A tryptophan in a surface loop stood at the centre of the site on the target, a bacterial DUF2442 domain-containing protein. Both chains of the starting antibody Fv rested against it. All structures and binding effects described here, however plausible, were computed and not measured.

Target: MNSIYLVEAKYVDNYRIFLKFNTGESGVVDLEDLIMKYKVAAPLQDPQKFSEFFLDSWPTLAWECGFDVAPESLYYRLTRNVAPGLKVA

Starting Fv: VH: QVQLQQSGPRLVRPSQTLSLTCAISGDSVTKDGIIWSWIRQSPSRGLEWLGRTRYVDQPLNKYAVSVESRITVNPDTSRNQFTLQLNSVTPEDTALYYCARETSQLFDVYYFDYWGQGTLVTVSS VL: QSALTQPASVSGSPGQSITISCTGTSSDVDVIDDVHWYQQHPDKAPKVLLYENSKRASGVSSRFSGSKSGNTASLTISGLQAEDQADYHCQSRLFLHLLVFGGGTKLTVL

Numbering is sequential along each chain and follows no antibody scheme. Heavy-chain and light-chain residues belong to the binder, whose starting design served as the first lead.

## Trial 1: Heavy-chain Thr103

Predicted affinity following heavy-chain Thr103Lys was essentially unchanged, and the swap was dropped. Neither side chain made lasting contact from this CDR-H3 position. Heavy-chain Arg54 gained a salt bridge to target Glu72, without evident benefit.

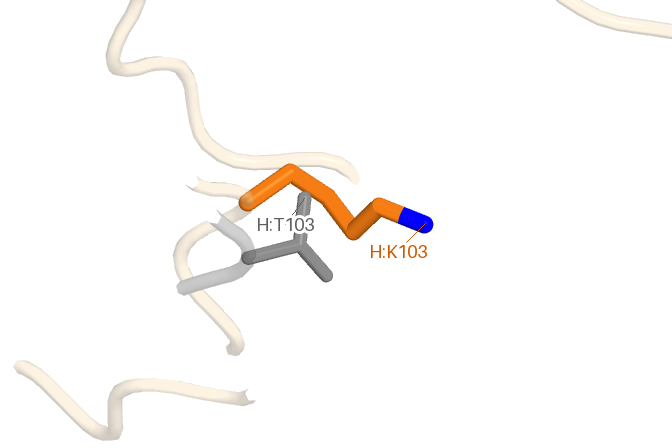
Heavy-chain Thr103Lys is shown with the old side chain gray and the new orange, while target residues, blue in close-ups, are too distant to appear. Only one of the repeated predictions is pictured each time, with dashes for its possible hydrogen bonds; some don't hold up in repeat predictions, and the text doesn't count them.

## Trial 2: Heavy-chain Leu60

The heavy-chain Leu60Met variant's affinity was estimated to be close to that of the current lead, which stayed. Like leucine, methionine lay against target Tyr5, Trp58 and Pro59, suggesting that this patch accepted either nonpolar side chain of similar size.

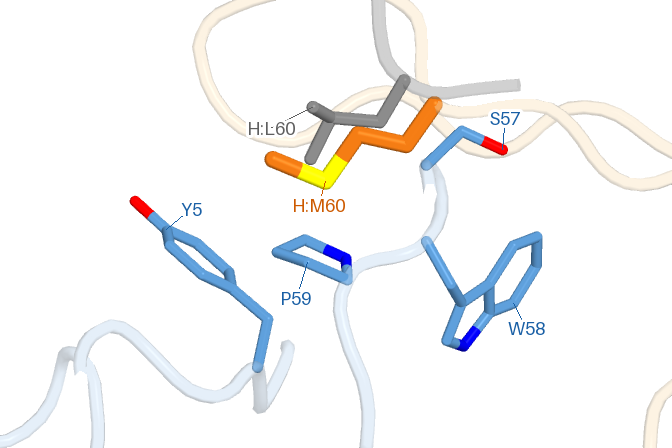
Heavy-chain Leu60Met is shown beside target Tyr5, Trp58 and Pro59.

## Trial 3: Heavy-chain Arg54, Leu60 and Tyr110

By the model's reckoning, heavy-chain Arg54Glu, Leu60Trp and Tyr110Arg together made a far weaker binder, and all were discarded. Heavy-chain Arg54 had leaned on target Trp58 and hydrogen-bonded to the backbone there and at Ile4, while heavy-chain Tyr110 had bonded to target Glu72. Glutamate cannot replace arginine as a hydrogen-bond donor, but the variant could not be placed reliably, and no single swap could be blamed.

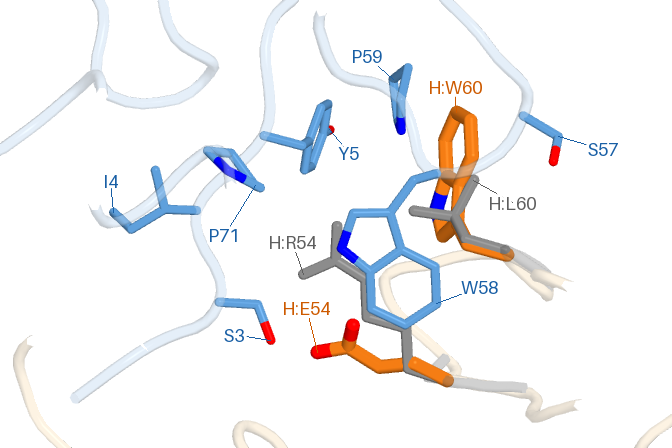
Heavy-chain Leu60Trp and Arg54Glu are overlaid on the earlier pose near target Ile4, Tyr5 and Trp58.

## Trial 4: Heavy-chain Asp32 and Arg54, light-chain Ser27

With heavy-chain Asp32Met and Arg54Ile and light-chain Ser27Asn in place, modelled binding was far poorer, so the current lead stood. No dependable pose emerged. Heavy-chain Asp32 had hydrogen-bonded to target Ser3, whereas light-chain Ser27 had only grazed target Lys39. Making both heavy-chain side chains nonpolar plausibly removed polar anchors.

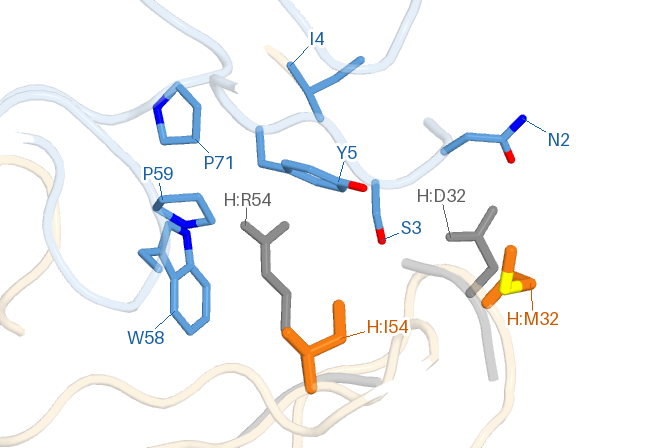
Heavy-chain Asp32Met and Arg54Ile are overlaid on the earlier pose near target Asn2, Ser3, Ile4 and Trp58.

## Trial 5: Heavy-chain Arg54 and Gln105, light-chain Ser27

Computed affinity following heavy-chain Arg54Ser and Gln105Asp with light-chain Ser27Arg turned out far lower, and none was kept. The Fv sat differently, with no new side chain holding the target. Heavy-chain Gln105, like the light-chain serine, had been peripheral, making loss of the arginine a likely but unproven cause.

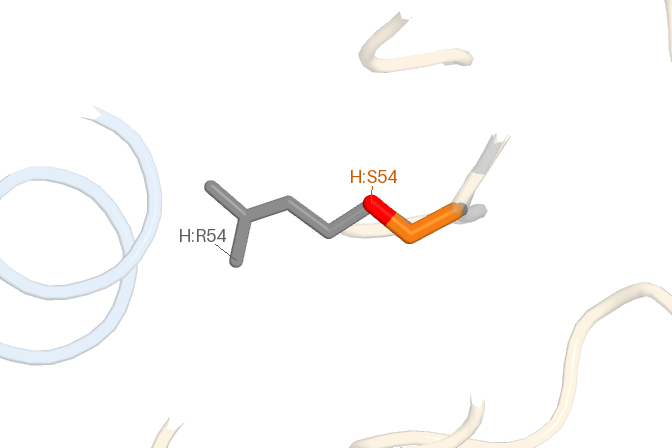
Heavy-chain Arg54Ser is shown with the old binder overlaid on the new pose and no target residue within drawing range.

## Trial 6: Light-chain Phe95

The light-chain Phe95Met variant's affinity was estimated to be higher, and it became the current lead. Phenylalanine in CDR-L3 had touched target Tyr38, Val40 and Phe67. Methionine retained Val40 and Phe67, while light-chain Asp30 settled against target Lys39. A flexible side chain may have fitted this nonpolar patch more easily than a rigid ring.

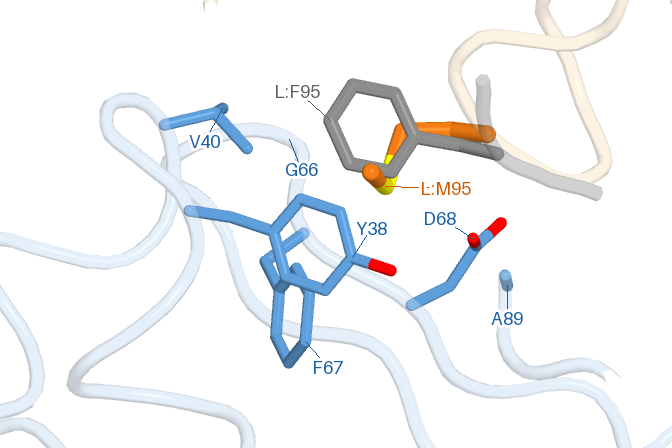
Light-chain Phe95Met is shown beside target Tyr38, Val40 and Phe67.

## Trial 7: Heavy-chain Val56, light-chain Asp30 and Asp34

The model rated heavy-chain Val56Ile with light-chain Asp30Asn and Asp34Gly about equal to the current lead, which remained. Isoleucine kept target Tyr5 but lost Ser3, and glycine gave up a salt bridge to target Lys87. Asparagine left target Lys39, which light-chain Ser27 and Asp28 took up instead. Gains and losses perhaps cancelled.

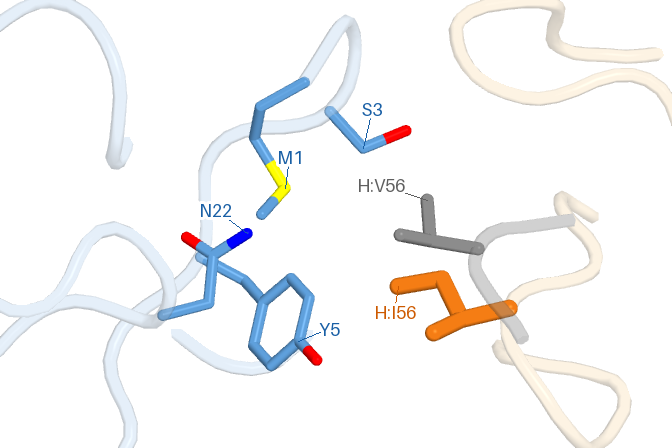
Heavy-chain Val56Ile is shown near target Ser3 and Tyr5.

## Trial 8: Heavy-chain Gln105, light-chain Met95 and Leu96

With heavy-chain Gln105Phe and light-chain Met95Phe and Leu96Ser, predicted binding was far weaker, and the set was rejected. The pose shifted, and heavy-chain Phe105 found no stable partner. Light-chain Ser96 touched target Asp68 but lacked leucine's backbone hydrogen bond to it and its packing against target Trp58. This loss and the reversal of the methionine swap could both have contributed.

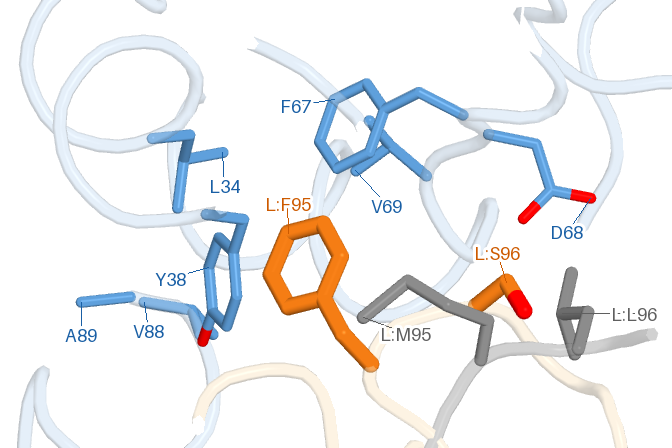
Light-chain Met95Phe and Leu96Ser appear near target Tyr38, Phe67 and Asp68, with the old binder overlaid on the new pose.

## Trial 9: Heavy-chain Leu60

Predicted affinity following heavy-chain Leu60Val was lower, so leucine stayed. Valine reached target Trp58 but no longer Tyr5 or Pro59, and heavy-chain Arg54 lost its bond to the target Ile4 backbone. The shorter side chain apparently could not span the patch.

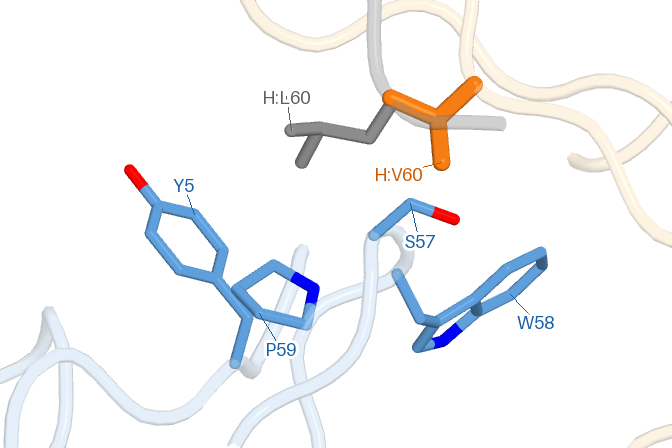
Heavy-chain Leu60Val is shown beside target Tyr5, Trp58 and Pro59.

## Trial 10: Heavy-chain Asp57

The heavy-chain Asp57Ile variant's affinity was estimated to be far below the current lead's, and it was set aside. Aspartate had made no persistent contact and isoleucine merely brushed target Tyr5, so direct contacts did not explain the drop. An indirect effect was possible, since heavy-chain Asp32 and Leu60 lost their packing against target Asn2 and Tyr5, respectively.

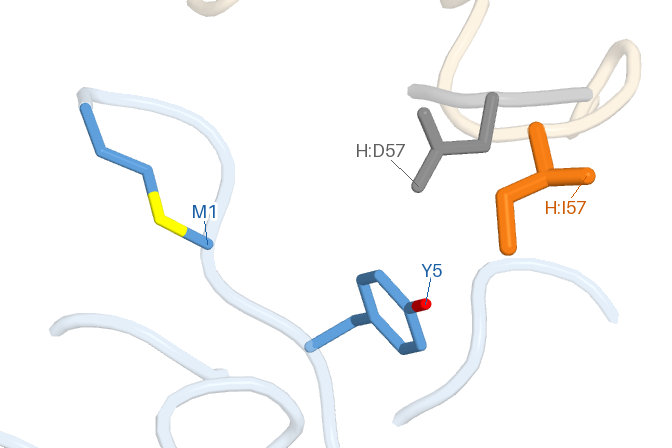
Heavy-chain Asp57Ile is shown near target Met1 and Tyr5.

## Trial 11: Heavy-chain Arg54

By the model's reckoning, heavy-chain Arg54Asn gave a far weaker binder, and arginine was retained. This swap alone left the pose uncertain. Asparagine can donate hydrogen bonds, but probably lacked the reach to meet the target backbone at Ile4 and Trp58 while covering the tryptophan ring.

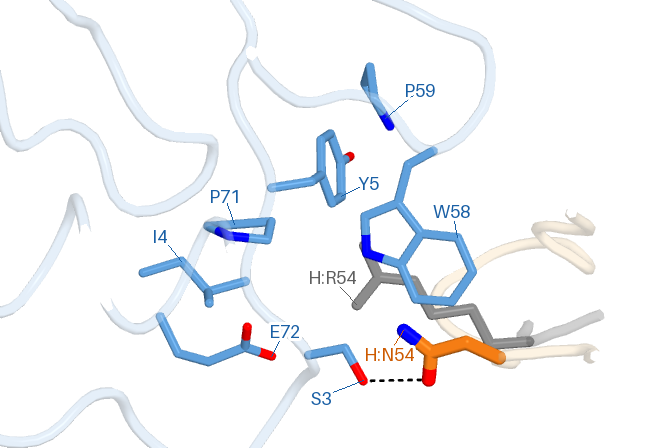
Heavy-chain Arg54Asn is shown with target Ile4, Trp58 and Glu72.

## Trial 12: Heavy-chain Arg54

With heavy-chain Arg54Tyr in place, the target was predicted to be engaged less well, and the current lead held. In a different pose, tyrosine lay against target Glu72 and reproduced none of arginine's contacts with Ile4 and Trp58. Bulk seemed no substitute for a long, positively charged donor.

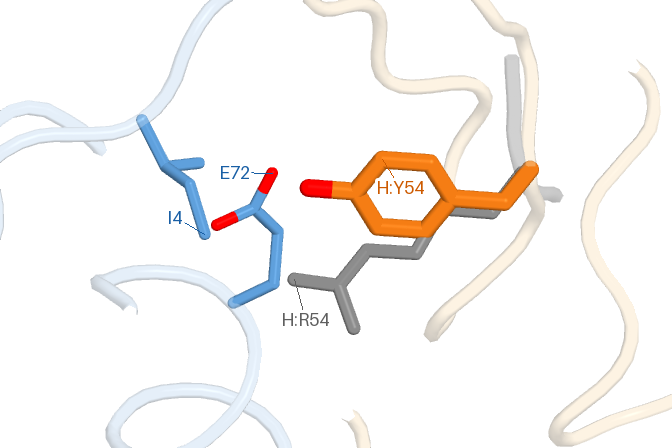
Heavy-chain Arg54Tyr appears near target Ile4 and Glu72, with the old binder overlaid on the new pose.

## Trial 13: Heavy-chain Asp32

Computed affinity following heavy-chain Asp32Thr fell steeply, and the swap was dropped. In the current lead, aspartate had hydrogen-bonded to the backbone of target Asn2 and Ser3 and to the Ser3 hydroxyl. Threonine scarcely reached either residue, suggesting that this cluster of donors suited a carboxylate.

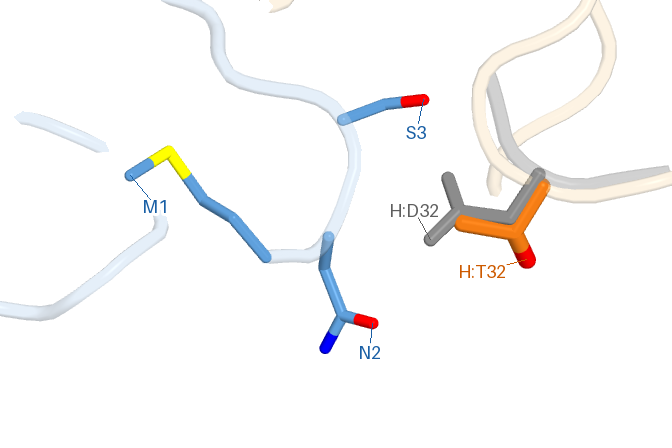
Heavy-chain Asp32Thr is shown beside target Met1, Asn2 and Ser3.

## Trial 14: Heavy-chain Leu60

The heavy-chain Leu60Phe variant's affinity was estimated to be higher, making it the current lead. Phenylalanine covered the same target residues, Tyr5, Trp58 and Pro59, while heavy-chain Asp57 now packed against and hydrogen-bonded to target Tyr5. A broad aromatic face plausibly matched these rings better than leucine, methionine or valine had.

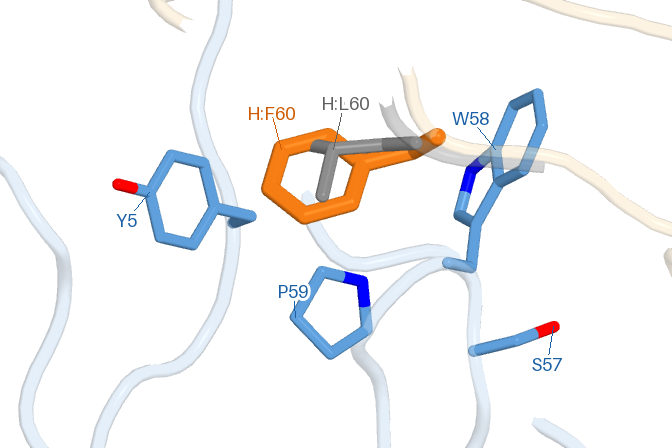
Heavy-chain Leu60Phe is shown beside target Tyr5, Trp58 and Pro59.

## Trial 15: Heavy-chain Gly33, Ser104 and Val109

The model judged heavy-chain Gly33Asn, Ser104Gly and Val109Thr together to give a stronger binder, and all were carried forward. Asparagine preserved glycine's backbone hydrogen bond to target Ser3 and added a bond to the target Met1 backbone. The swapped CDR-H3 positions had no lasting contact before or after, and heavy-chain Phe107 left target Tyr76. The new bond may have helped, but it was never tested alone.

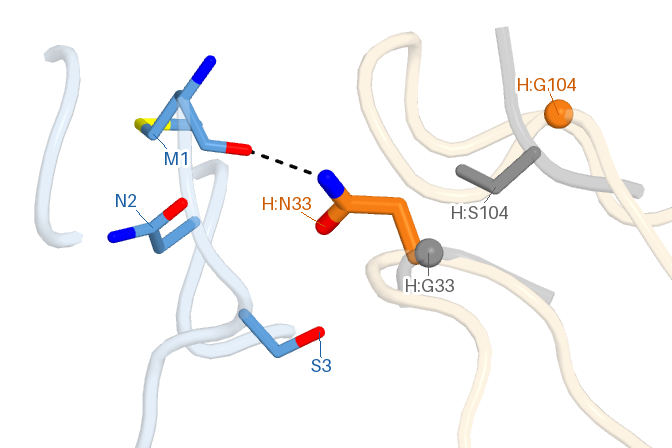
Heavy-chain Gly33Asn and Ser104Gly are shown with target Met1, Asn2 and Ser3.

## The resulting design

The best design combined light-chain Phe95Met with heavy-chain Gly33Asn, Leu60Phe, Ser104Gly and Val109Thr. It was predicted to bind far better than the start, with a confidently modelled interface.

Final Fv: VH: QVQLQQSGPRLVRPSQTLSLTCAISGDSVTKDNIIWSWIRQSPSRGLEWLGRTRYVDQPFNKYAVSVESRITVNPDTSRNQFTLQLNSVTPEDTALYYCARETGQLFDTYYFDYWGQGTLVTVSS VL: QSALTQPASVSGSPGQSITISCTGTSSDVDVIDDVHWYQQHPDKAPKVLLYENSKRASGVSSRFSGSKSGNTASLTISGLQAEDQADYHCQSRLMLHLLVFGGGTKLTVL

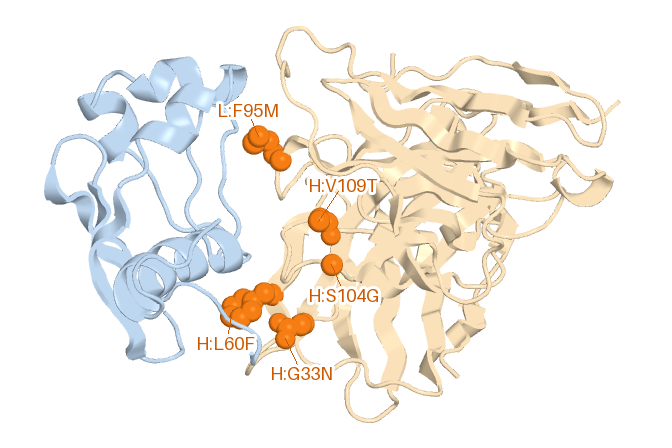
The final complex is shown with the target pale blue, the binder pale orange and side chains that differ from the start as orange spheres.

The predictions favored surrounding target Trp58 while hydrogen-bonding to the target's N-terminal segment. On the heavy chain, this meant arginine at 54, a carboxylate at 32, phenylalanine at 60 and aspartate at 57, with asparagine at 33 supported only in combination. On the light chain, they favored flexible methionine at 95 against target Tyr38, Val40 and Phe67 and, less certainly, leucine at 96 against target Trp58. The changes to avoid were replacing heavy-chain Arg54, shortening the side chain at heavy-chain 60, and trading heavy-chain Asp32 or Asp57 for an uncharged, branched residue.